Mutations in a minibinder designed against Operophtera brumata UDP-glucuronosyltransferase

The starting design is a 74-residue, three-helix minibinder that lies against its target mainly through helices 2 and 3. The target is a UDP-glucuronosyltransferase from Operophtera brumata, possibly a single domain of it. All structures and binding changes described here are computational predictions, not observations.

Target sequence: MFLSLLQDLKTFLDKSKYGVIYISFGTNAIPSQLPPEKIQMFVKVFSQLPYDVVWKWDKDELPGRTENIRLSKWLPQSDLLRHSKIKLFITQGGLQSTDEAINAGVPLLAVPLLGDQWYNAEKYVRYTIGKKVEMGTLKEVELKSAIESIIGDERYLSCIVSIFSYSVNKE

Starting binder sequence: MEELERELDEVFSEGERYWRRRGNPDMVDRVRAVLRFLIRALRSAAERGNRRLLRKAKELIRKVIEIMREKLRR

The two are predicted to dock like this:
């Protein structure tokens, strides 16, 4: 059973033309219990992007889901992040997920929900390894812009190099 | 491409040791993170066939290797 699910996941990733966004709000959040208007904002933004999406989701259904969004209750997150088609990890900013993304070299978009997640999100910005957004004030345009600037903007890579080079010389 | 990745890894490993000896954990973490992101960016550009991005990634990697070497020479 798990072997066929892993093969289906691998096929989904391998076939993606423009890359895949992985989204997970961690194991302590039940994503179907987040505010429906915020969930639908993510669904709407994903439907407007050329990327495919793997979403760690607790139910079989997600209203408004388009064919580019694959839901899964269980995912081998560390292995998934190492797949070359994964271009972005949208996460709440947990310590383990942060370490896994950094080790895989996957840029992060933090959506902090609780506790120390805001601190981890600031690390993404300080290290220039991702961006952060605030769920409470987040709008469609902001979410779409954040995603596109990370995945589709080669200037983001230049920014990483410039800021790191400054740090090397300073430290 | 494999040679560039190896060179990047070697220089950044030396950088990691340099800042560890100086007790600078923030720079150790930055070195690790940037290495992984650059390698992934290079591989992703090659896999997608995005020649413009691949050329840019190689340029940036060579630049950061030289900057690191100059720093570590001191």
């Amino acid at each position: 059973m798990f072997l066929s699910l892993l093969q289906d996941l691998k096929t989904f990733l391998d076939k993606s033309k423009y890359g895949v966004i992985y989204i997970s709000f961690g194991t302590n959040a039940i994503p179907s219990q987040l505010p429906p208007e915020k969930i639908q904002m993510f669904v709407k933004v994903f439907s407007q992007l050329p990327y495919d999406v793997v979403w760690k989701w607790d139910k079989d259904e997600l209203p408004g889901r388009t064919e580019n969004i694959r839901l899964s209750k269980w995912l081998p997150q560390s292995d998934l992040l190492r797949h070359s088609k994964i271009k972005l990890f949208i996460t709440q900013g947990g310590l383990q997920s942060t370490d896994e993304a950094i080790n895989a070299g996957v840029p992060l978009l933090a959506v902090p929900l609780l506790g120390d997640q805001w601190y981890n999100a600031e690390k993404y910005v300080r290290y220039t390894i991702g961006k952060k957004v605030e769920m409470g004030t987040l709008k469609e345009v902001e979410l779409k812009s954040a995603i596109e600037s990370i995945i589709g903007d080669e200037r983001y890579l230049s920014c990483i190099v410039s800021i790191f080079s400054y740090s090397v010389n300073k430290e | 491409m494999e040679e560039l990745e190896r060179e990047l890894d070697e220089v950044f490993s030396e950088g990691e040791r340099y800042w560890r000896r100086r007790g600078n954990p923030d720079m150790v973490d930055r070195v690790r993170a940037v290495l992984r992101f650059l390698i992934r960016a290079l591989r992703s550009a090659a896999e997608r066939g995005n020649r413009r991005l691949l050329r840019k990634a190689k340029e940036l990697i060579r630049k950061v290797i030289e900057i690191m070497r100059e720093k570590l020479r001191r």

Binder helix 2 runs past target Tyr127, Asn103 and the loops around Ser84 and Gly105. Helix 3 follows the target helix that carries Leu157, Val161, Phe164 and Val168, and helix 1 touches it through binder Phe12 and Trp19. Each variant is made from, and compared with, the best design so far, called the parent. All mutations are in the binder.

(1) With Arg30→Leu and Glu47→Phe in place, predicted binding is weaker than for the parent. In helix 2, Arg30 hydrogen-bonds to target Ser167 and the Arg126 backbone and lies against Tyr127 and Phe164. Leu30 makes only packing contacts, with target Asn103 and Phe164, while Phe47 gives up a hydrogen bond to target Ser84 and finds no lasting partner. The binder shifts, and the loss of either polar anchor may be responsible.

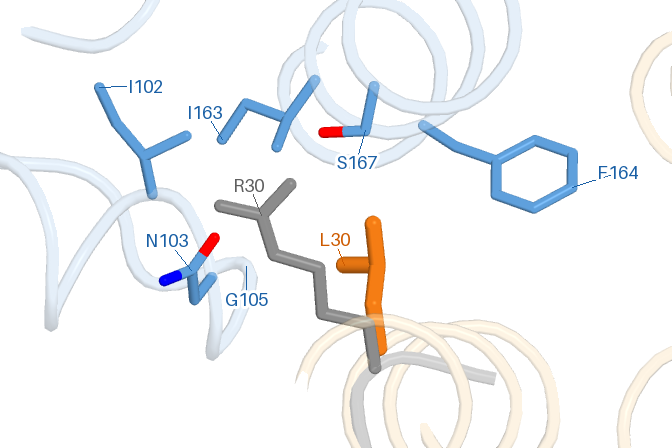
Arg30→Leu near target Asn103, Phe164 and Ser167, with the parent laid onto the new pose (old side chain gray, new one orange, target residues blue). Each close-up shows one of several predicted models, with close polar atoms joined by dashes; the text goes by what most predictions agree on, which may be fewer bonds.

(2) Consider Arg36→Asn, which tends to leave predicted binding alone. Arg36, in helix 2, rests on target Asn103 and hydrogen-bonds to it. The shorter Asn36 bonds to the backbone of target Ile102 instead, and binder Arg32 gains a salt bridge to target Asp99. The exchange of polar contacts appears to be an even one.

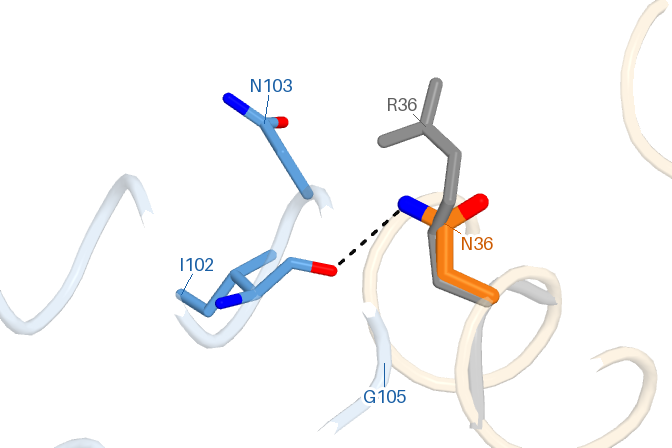
Arg36→Asn beside target Ile102, Asn103 and Gly105.

(3) For the variant with Arg30→Val and Ile67→His, predicted affinity falls sharply. No reliable pose emerges, so the new contacts are unknown. Valine cannot make the side-chain hydrogen bonds of Arg30, and histidine puts a polar ring where Ile67, in helix 3, meets target Ser165 and Val168. Either change could be damaging.

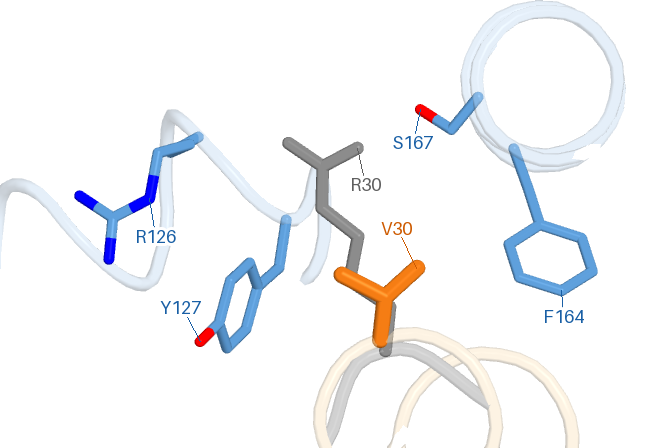
Arg30→Val laid onto the parent's pose, near target Arg126, Tyr127, Phe164 and Ser167.

(4) With Asp26→Gly and Arg40→Lys in place, predicted binding is about the same as for the parent. Asp26, early in helix 2, forms a salt bridge with target Arg126 and a hydrogen bond with Tyr127. Arg40, further along, bonds to the backbone of target Leu81, His83, Ile86 and Ala104. Neither replacement holds a steady contact. The binder moves, however, and new interactions, including a salt bridge from binder Arg48 to target Asp153, may compensate.

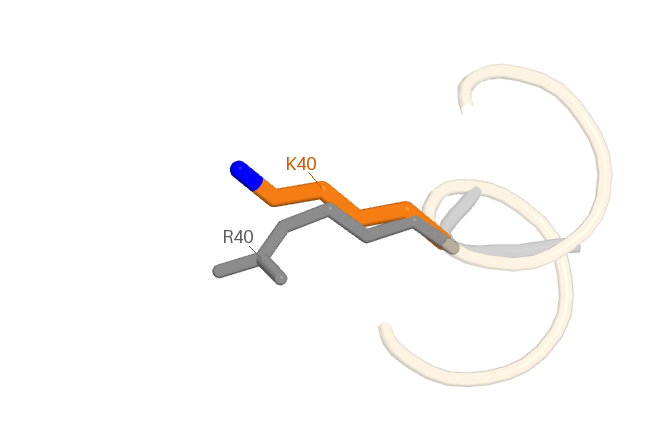
Arg40→Lys with the parent laid onto the new pose, and no target residue near enough to be drawn.

(5) Consider Arg40→Tyr, which greatly worsens predicted binding. The complex has no dependable pose. Arginine's flexible chain lies along target Gly105 and Val106 and offers several hydrogen-bond donors to the surrounding backbone. Since the lysine variant is tolerated without those bonds, the bulk and rigidity of the tyrosine ring are probably part of the problem.

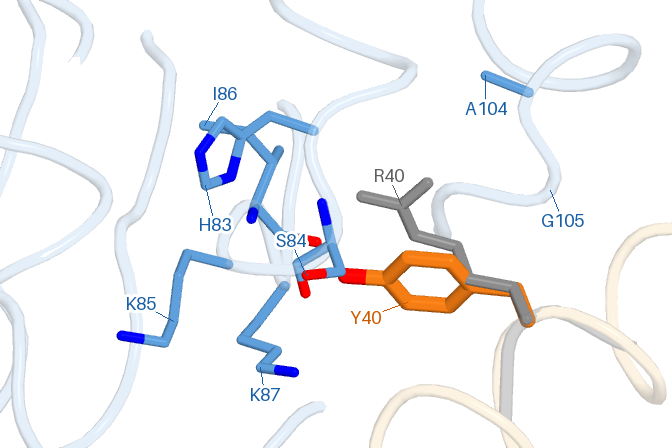
Arg40→Tyr laid onto the parent's pose, among target His83, Ser84, Ile86, Ala104 and Gly105.

(6) For the Phe12→Tyr variant, predicted affinity drops steeply. Phe12 reaches from helix 1 to target Phe164, a contact Tyr12 does not sustain. Binder Arg30 also loses target Phe164 and Ser167, and the salt bridge between binder Asp26 and target Arg126 disappears. The added hydroxyl probably suits this nonpolar setting poorly and unsettles the neighboring packing.

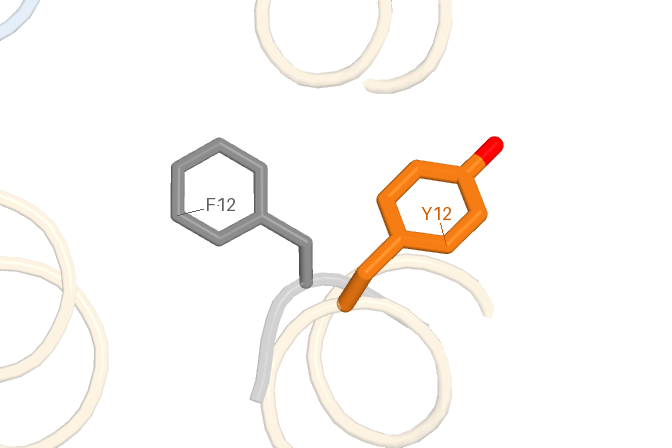
Phe12→Tyr with the parent laid onto the new pose, and no target residue within drawing range.

(7) With Asp29→Met and Arg36→Asn in place, predicted binding is far stronger than for the parent. In helix 2, Asp29 touches only target Tyr127, whereas Met29 spans Tyr127 and Ile102. Asn36 bonds to the backbone of target Ile102 and Asn103, and binder Ala33 now meets target Ile102. Because Arg36→Asn alone is neutral, the gain points to Met29, perhaps working with Asn36. A flexible nonpolar chain should suit this hydrophobic patch better than a carboxylate. This variant becomes the parent.

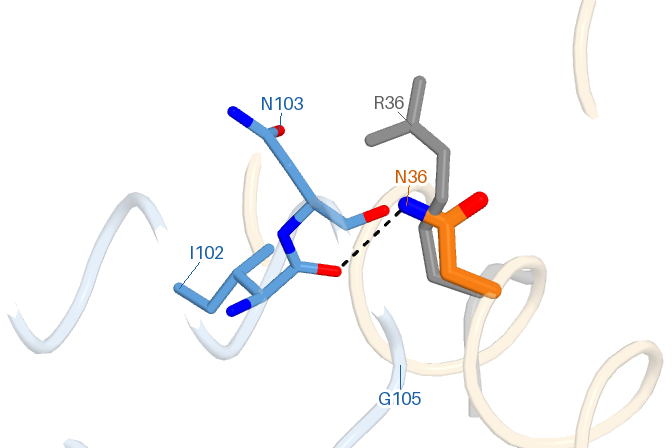
Arg36→Asn, here accompanied by Asp29→Met, with target Ile102, Asn103 and Gly105.

(8) Consider Phe37→Ile, which leaves predicted binding largely unchanged. Phe37, in the middle of helix 2, covers target Pro107, Tyr156, Leu157 and Ile160. The smaller Ile37 keeps target Ile160 and adds Gly105, while binder Ala41 comes to rest on target Leu157. In this parent, an aliphatic side chain seems to serve as well as a ring.

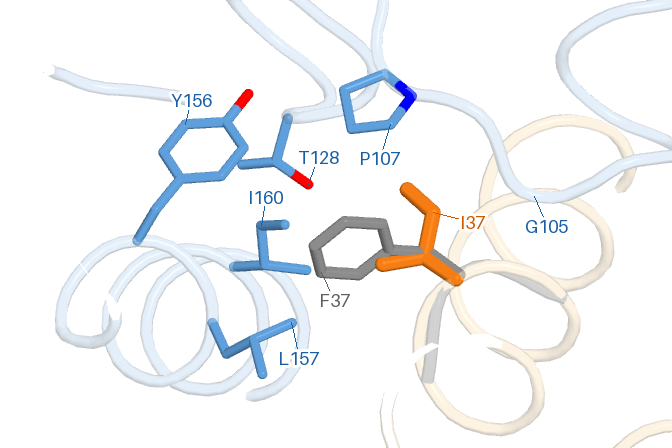
Phe37→Ile amid target Gly105, Pro107, Tyr156, Leu157 and Ile160.

(9) For the variant with Met27→Ile and Asn36→Lys, predicted affinity falls a long way. Ile27, near the start of helix 2, retains the methionine's contacts with target Ser167, Val168 and Glu171. Lys36 loses the backbone hydrogen bonds and only grazes target Ile102, Asn103 and Gly105. Binder Phe12 also parts from target Phe164. The lost bonds are a plausible cause, though an effect of the β-branched isoleucine cannot be excluded.

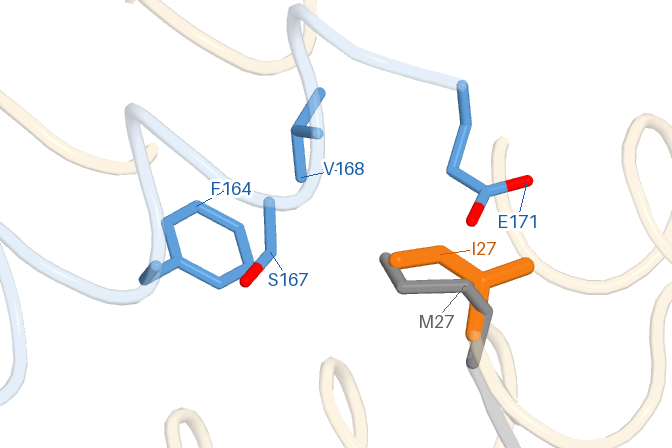
Met27→Ile next to target Phe164, Ser167, Val168 and Glu171.

(10) With Ala33→Val in place, predicted binding is stronger than for the parent. Ala33, on the contact face of helix 2, touches target Ile102 and Ile129. Val33 keeps target Ile129 and reaches Ile160, while binder Phe37 trades target Tyr156 and Leu157 for Gly105 and Val106. The extra methyl groups probably fill a hydrophobic hollow more completely. Val33 is carried forward.

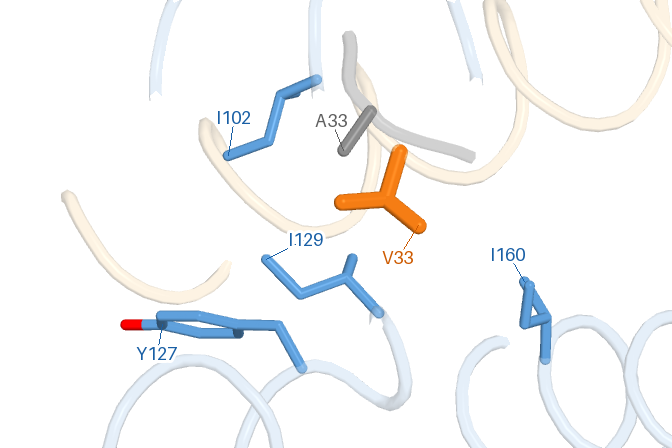
Ala33→Val among target Ile102, Tyr127, Ile129 and Ile160.

(11) Consider Asp26→Lys with Glu47→Tyr, a pair that worsens predicted binding severely. Lys26 loses the hydrogen bond and packing with target Tyr127 and merely brushes Asn103. Tyr47 loses the bond to target Ser84 and gains nothing steady. The salt bridge from binder Arg32 to target Asp99 also breaks. A positive charge near target Arg126 may be unfavorable, but the two mutations cannot be separated.

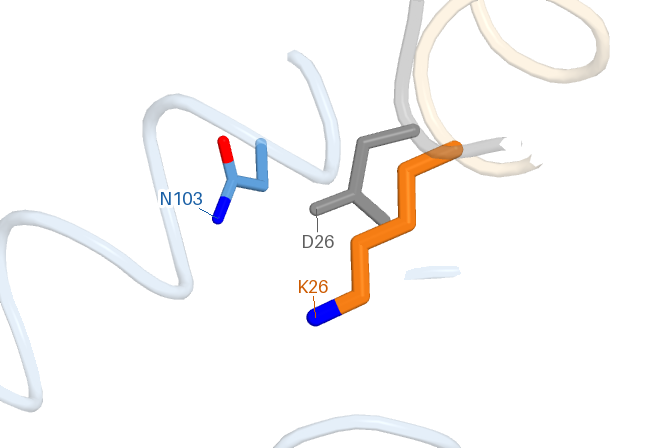
Asp26→Lys near target Asn103, with the parent laid onto the new pose.

(12) For the Arg32→Thr variant, predicted affinity stays level. Arg32, in helix 2, makes a salt bridge with target Asp99 and a hydrogen bond with Asn103, whereas Thr32 scarcely reaches target Ile102. Some nearby packing is lost too. The contacts do not explain the tolerance, although exposed salt bridges often contribute little because water competes for both partners.

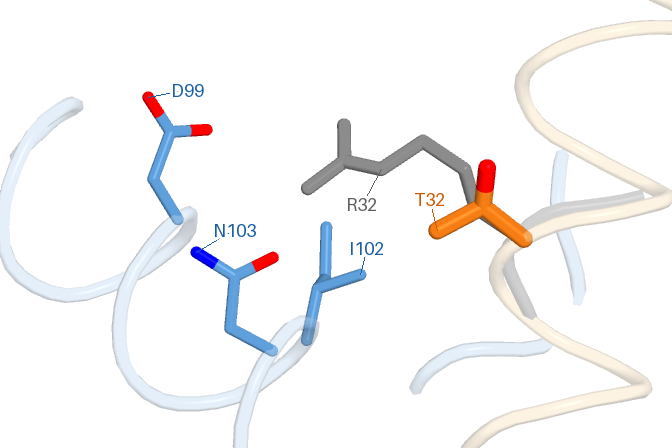
Arg32→Thr opposite target Asp99, Ile102 and Asn103.

(13) With Leu8→Phe and Arg30→Gln in place, predicted binding is stronger than for the parent. Position 8, in helix 1, has no steady target contact with either side chain. Gln30 keeps the contact with target Tyr127 and the bond to Ser167, gives up the Arg126 backbone, and both packs against Phe164 and bonds to its backbone. A neutral amide may fit better than a cation beside target Arg126, although Phe8 could help indirectly through the binder's fold. Both mutations pass into the new parent.

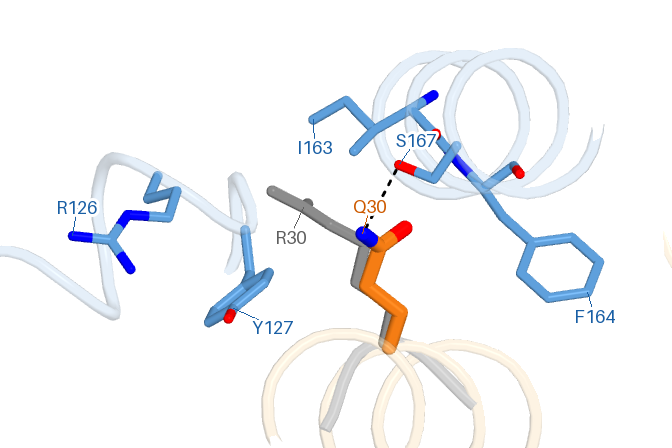
Arg30→Gln with target Arg126, Tyr127, Ile163, Phe164 and Ser167.

(14) Consider Gln30→Phe with Phe37→Ile, which together tend to worsen predicted binding. Phe30 lies against target Tyr127, Ile163, Phe164 and Ser167 but cannot make the glutamine's hydrogen bonds. Ile37 reduces a broad contact, which now includes target Ile102, Pro107, Ile129 and Tyr156, to Gly105 and Ile160. The earlier tolerance of Ile37 casts suspicion on Phe30, though the ring at position 37 may matter more in this parent.

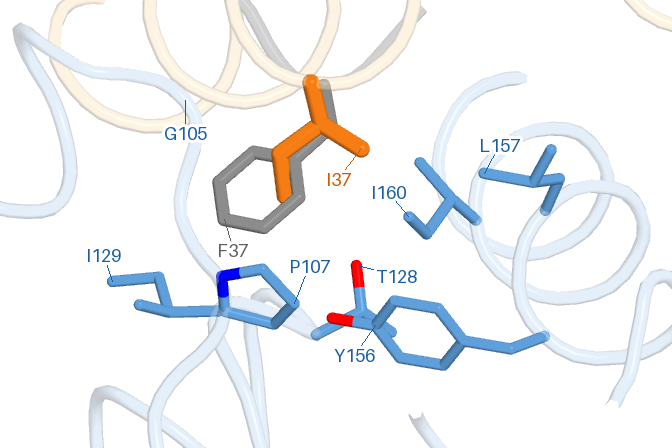
Phe37→Ile facing target Gly105, Pro107, Ile129, Tyr156 and Ile160.

(15) For the variant with Val33→Ala and Leu53→Phe, predicted affinity falls. Ala33 withdraws from target Ile160 and only skims Ile102 and Ile129. In helix 3, Phe53 keeps the leucine's contact with target Glu154 and adds Leu157. The result agrees with variant 10 and suggests that the hollow at position 33 is underfilled again. The separate effect of Phe53 is unknown.

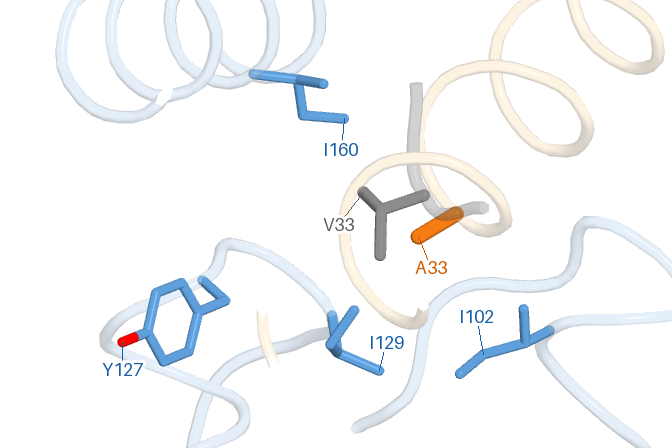
Val33→Ala near target Ile102, Tyr127, Ile129 and Ile160.

(16) With Asp26→Trp and Gln30→Val in place, predicted binding is weaker than for the parent. Trp26 loses the hydrogen bond to target Tyr127 but lies on Arg126 and Tyr127 and bonds to Ser167. Val30 still touches target Tyr127 and Phe164, without the glutamine's hydrogen bonds. Every variant with a nonpolar residue at position 30 fares worse, which suggests a need for a polar group there, although each also carries a second mutation.

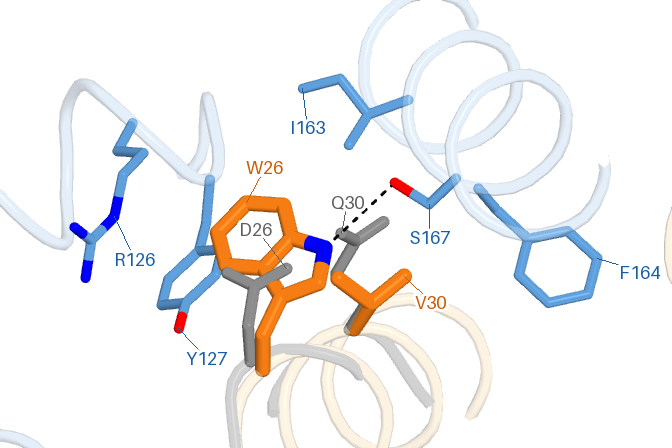
Gln30→Val and Asp26→Trp beside target Arg126, Tyr127, Phe164 and Ser167.

(17) Consider Asp26→Asn with Asn50→Asp, which tend to leave predicted binding where it is. Asn26 preserves the hydrogen bond to target Tyr127, so a negative charge seems unnecessary here. Asn50, in the loop before helix 3, hardly touches target Glu154. Asp50 brings a like charge close to that glutamate, and binder Arg52 loses its salt bridge to it, with no evident net cost. The parent is retained.

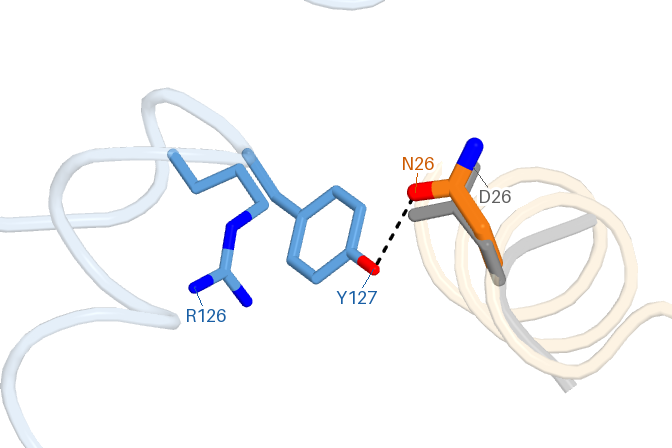
Asp26→Asn with target Arg126 and Tyr127.

The best design overall is variant 13, which carries Leu8→Phe, Asp29→Met, Arg30→Gln, Ala33→Val and Arg36→Asn. Its interface is modelled with confidence, and its predicted binding is far stronger than that of the starting design.

Final binder sequence: MEELEREFDEVFSEGERYWRRRGNPDMVMQVRVVLNFLIRALRSAAERGNRRLLRKAKELIRKVIEIMREKLRR

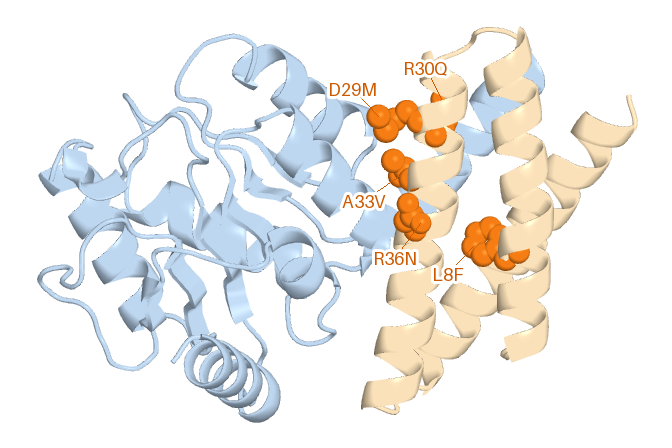
The final complex, with the target in pale blue, the binder in pale orange and the side chains that differ from the start as orange spheres.

For this target, the predictions favor nonpolar coverage of two adjoining surfaces. The patch around target Ile102, Tyr127, Ile129 and Ile160 suits methionine at binder position 29, valine at 33 and a hydrophobic residue at 37, where phenylalanine makes the broadest contact. The target helix bearing Val161, Phe164 and Val168 is covered by binder Phe12, Trp19, Leu60, Val64, Ile67 and Met68, although of these only Phe12 is tested alone.

Between and beside these surfaces, the predictions favor side chains that can hydrogen-bond. In the best design, binder Gln30 reaches target Ser167 and the Phe164 backbone, Asn36 reaches the Ile102 backbone, and Arg40 engages the backbone around His83 and Ala104. The salt bridges made by binder residues 26, 32 and 52 appear dispensable. The clearest changes to avoid are tyrosine at positions 12 and 40 and a return to alanine at 33. Evidence from paired mutations argues, less firmly, against nonpolar residues at 30, aromatic residues at 47, lysine at 26 or 36, and histidine at 67.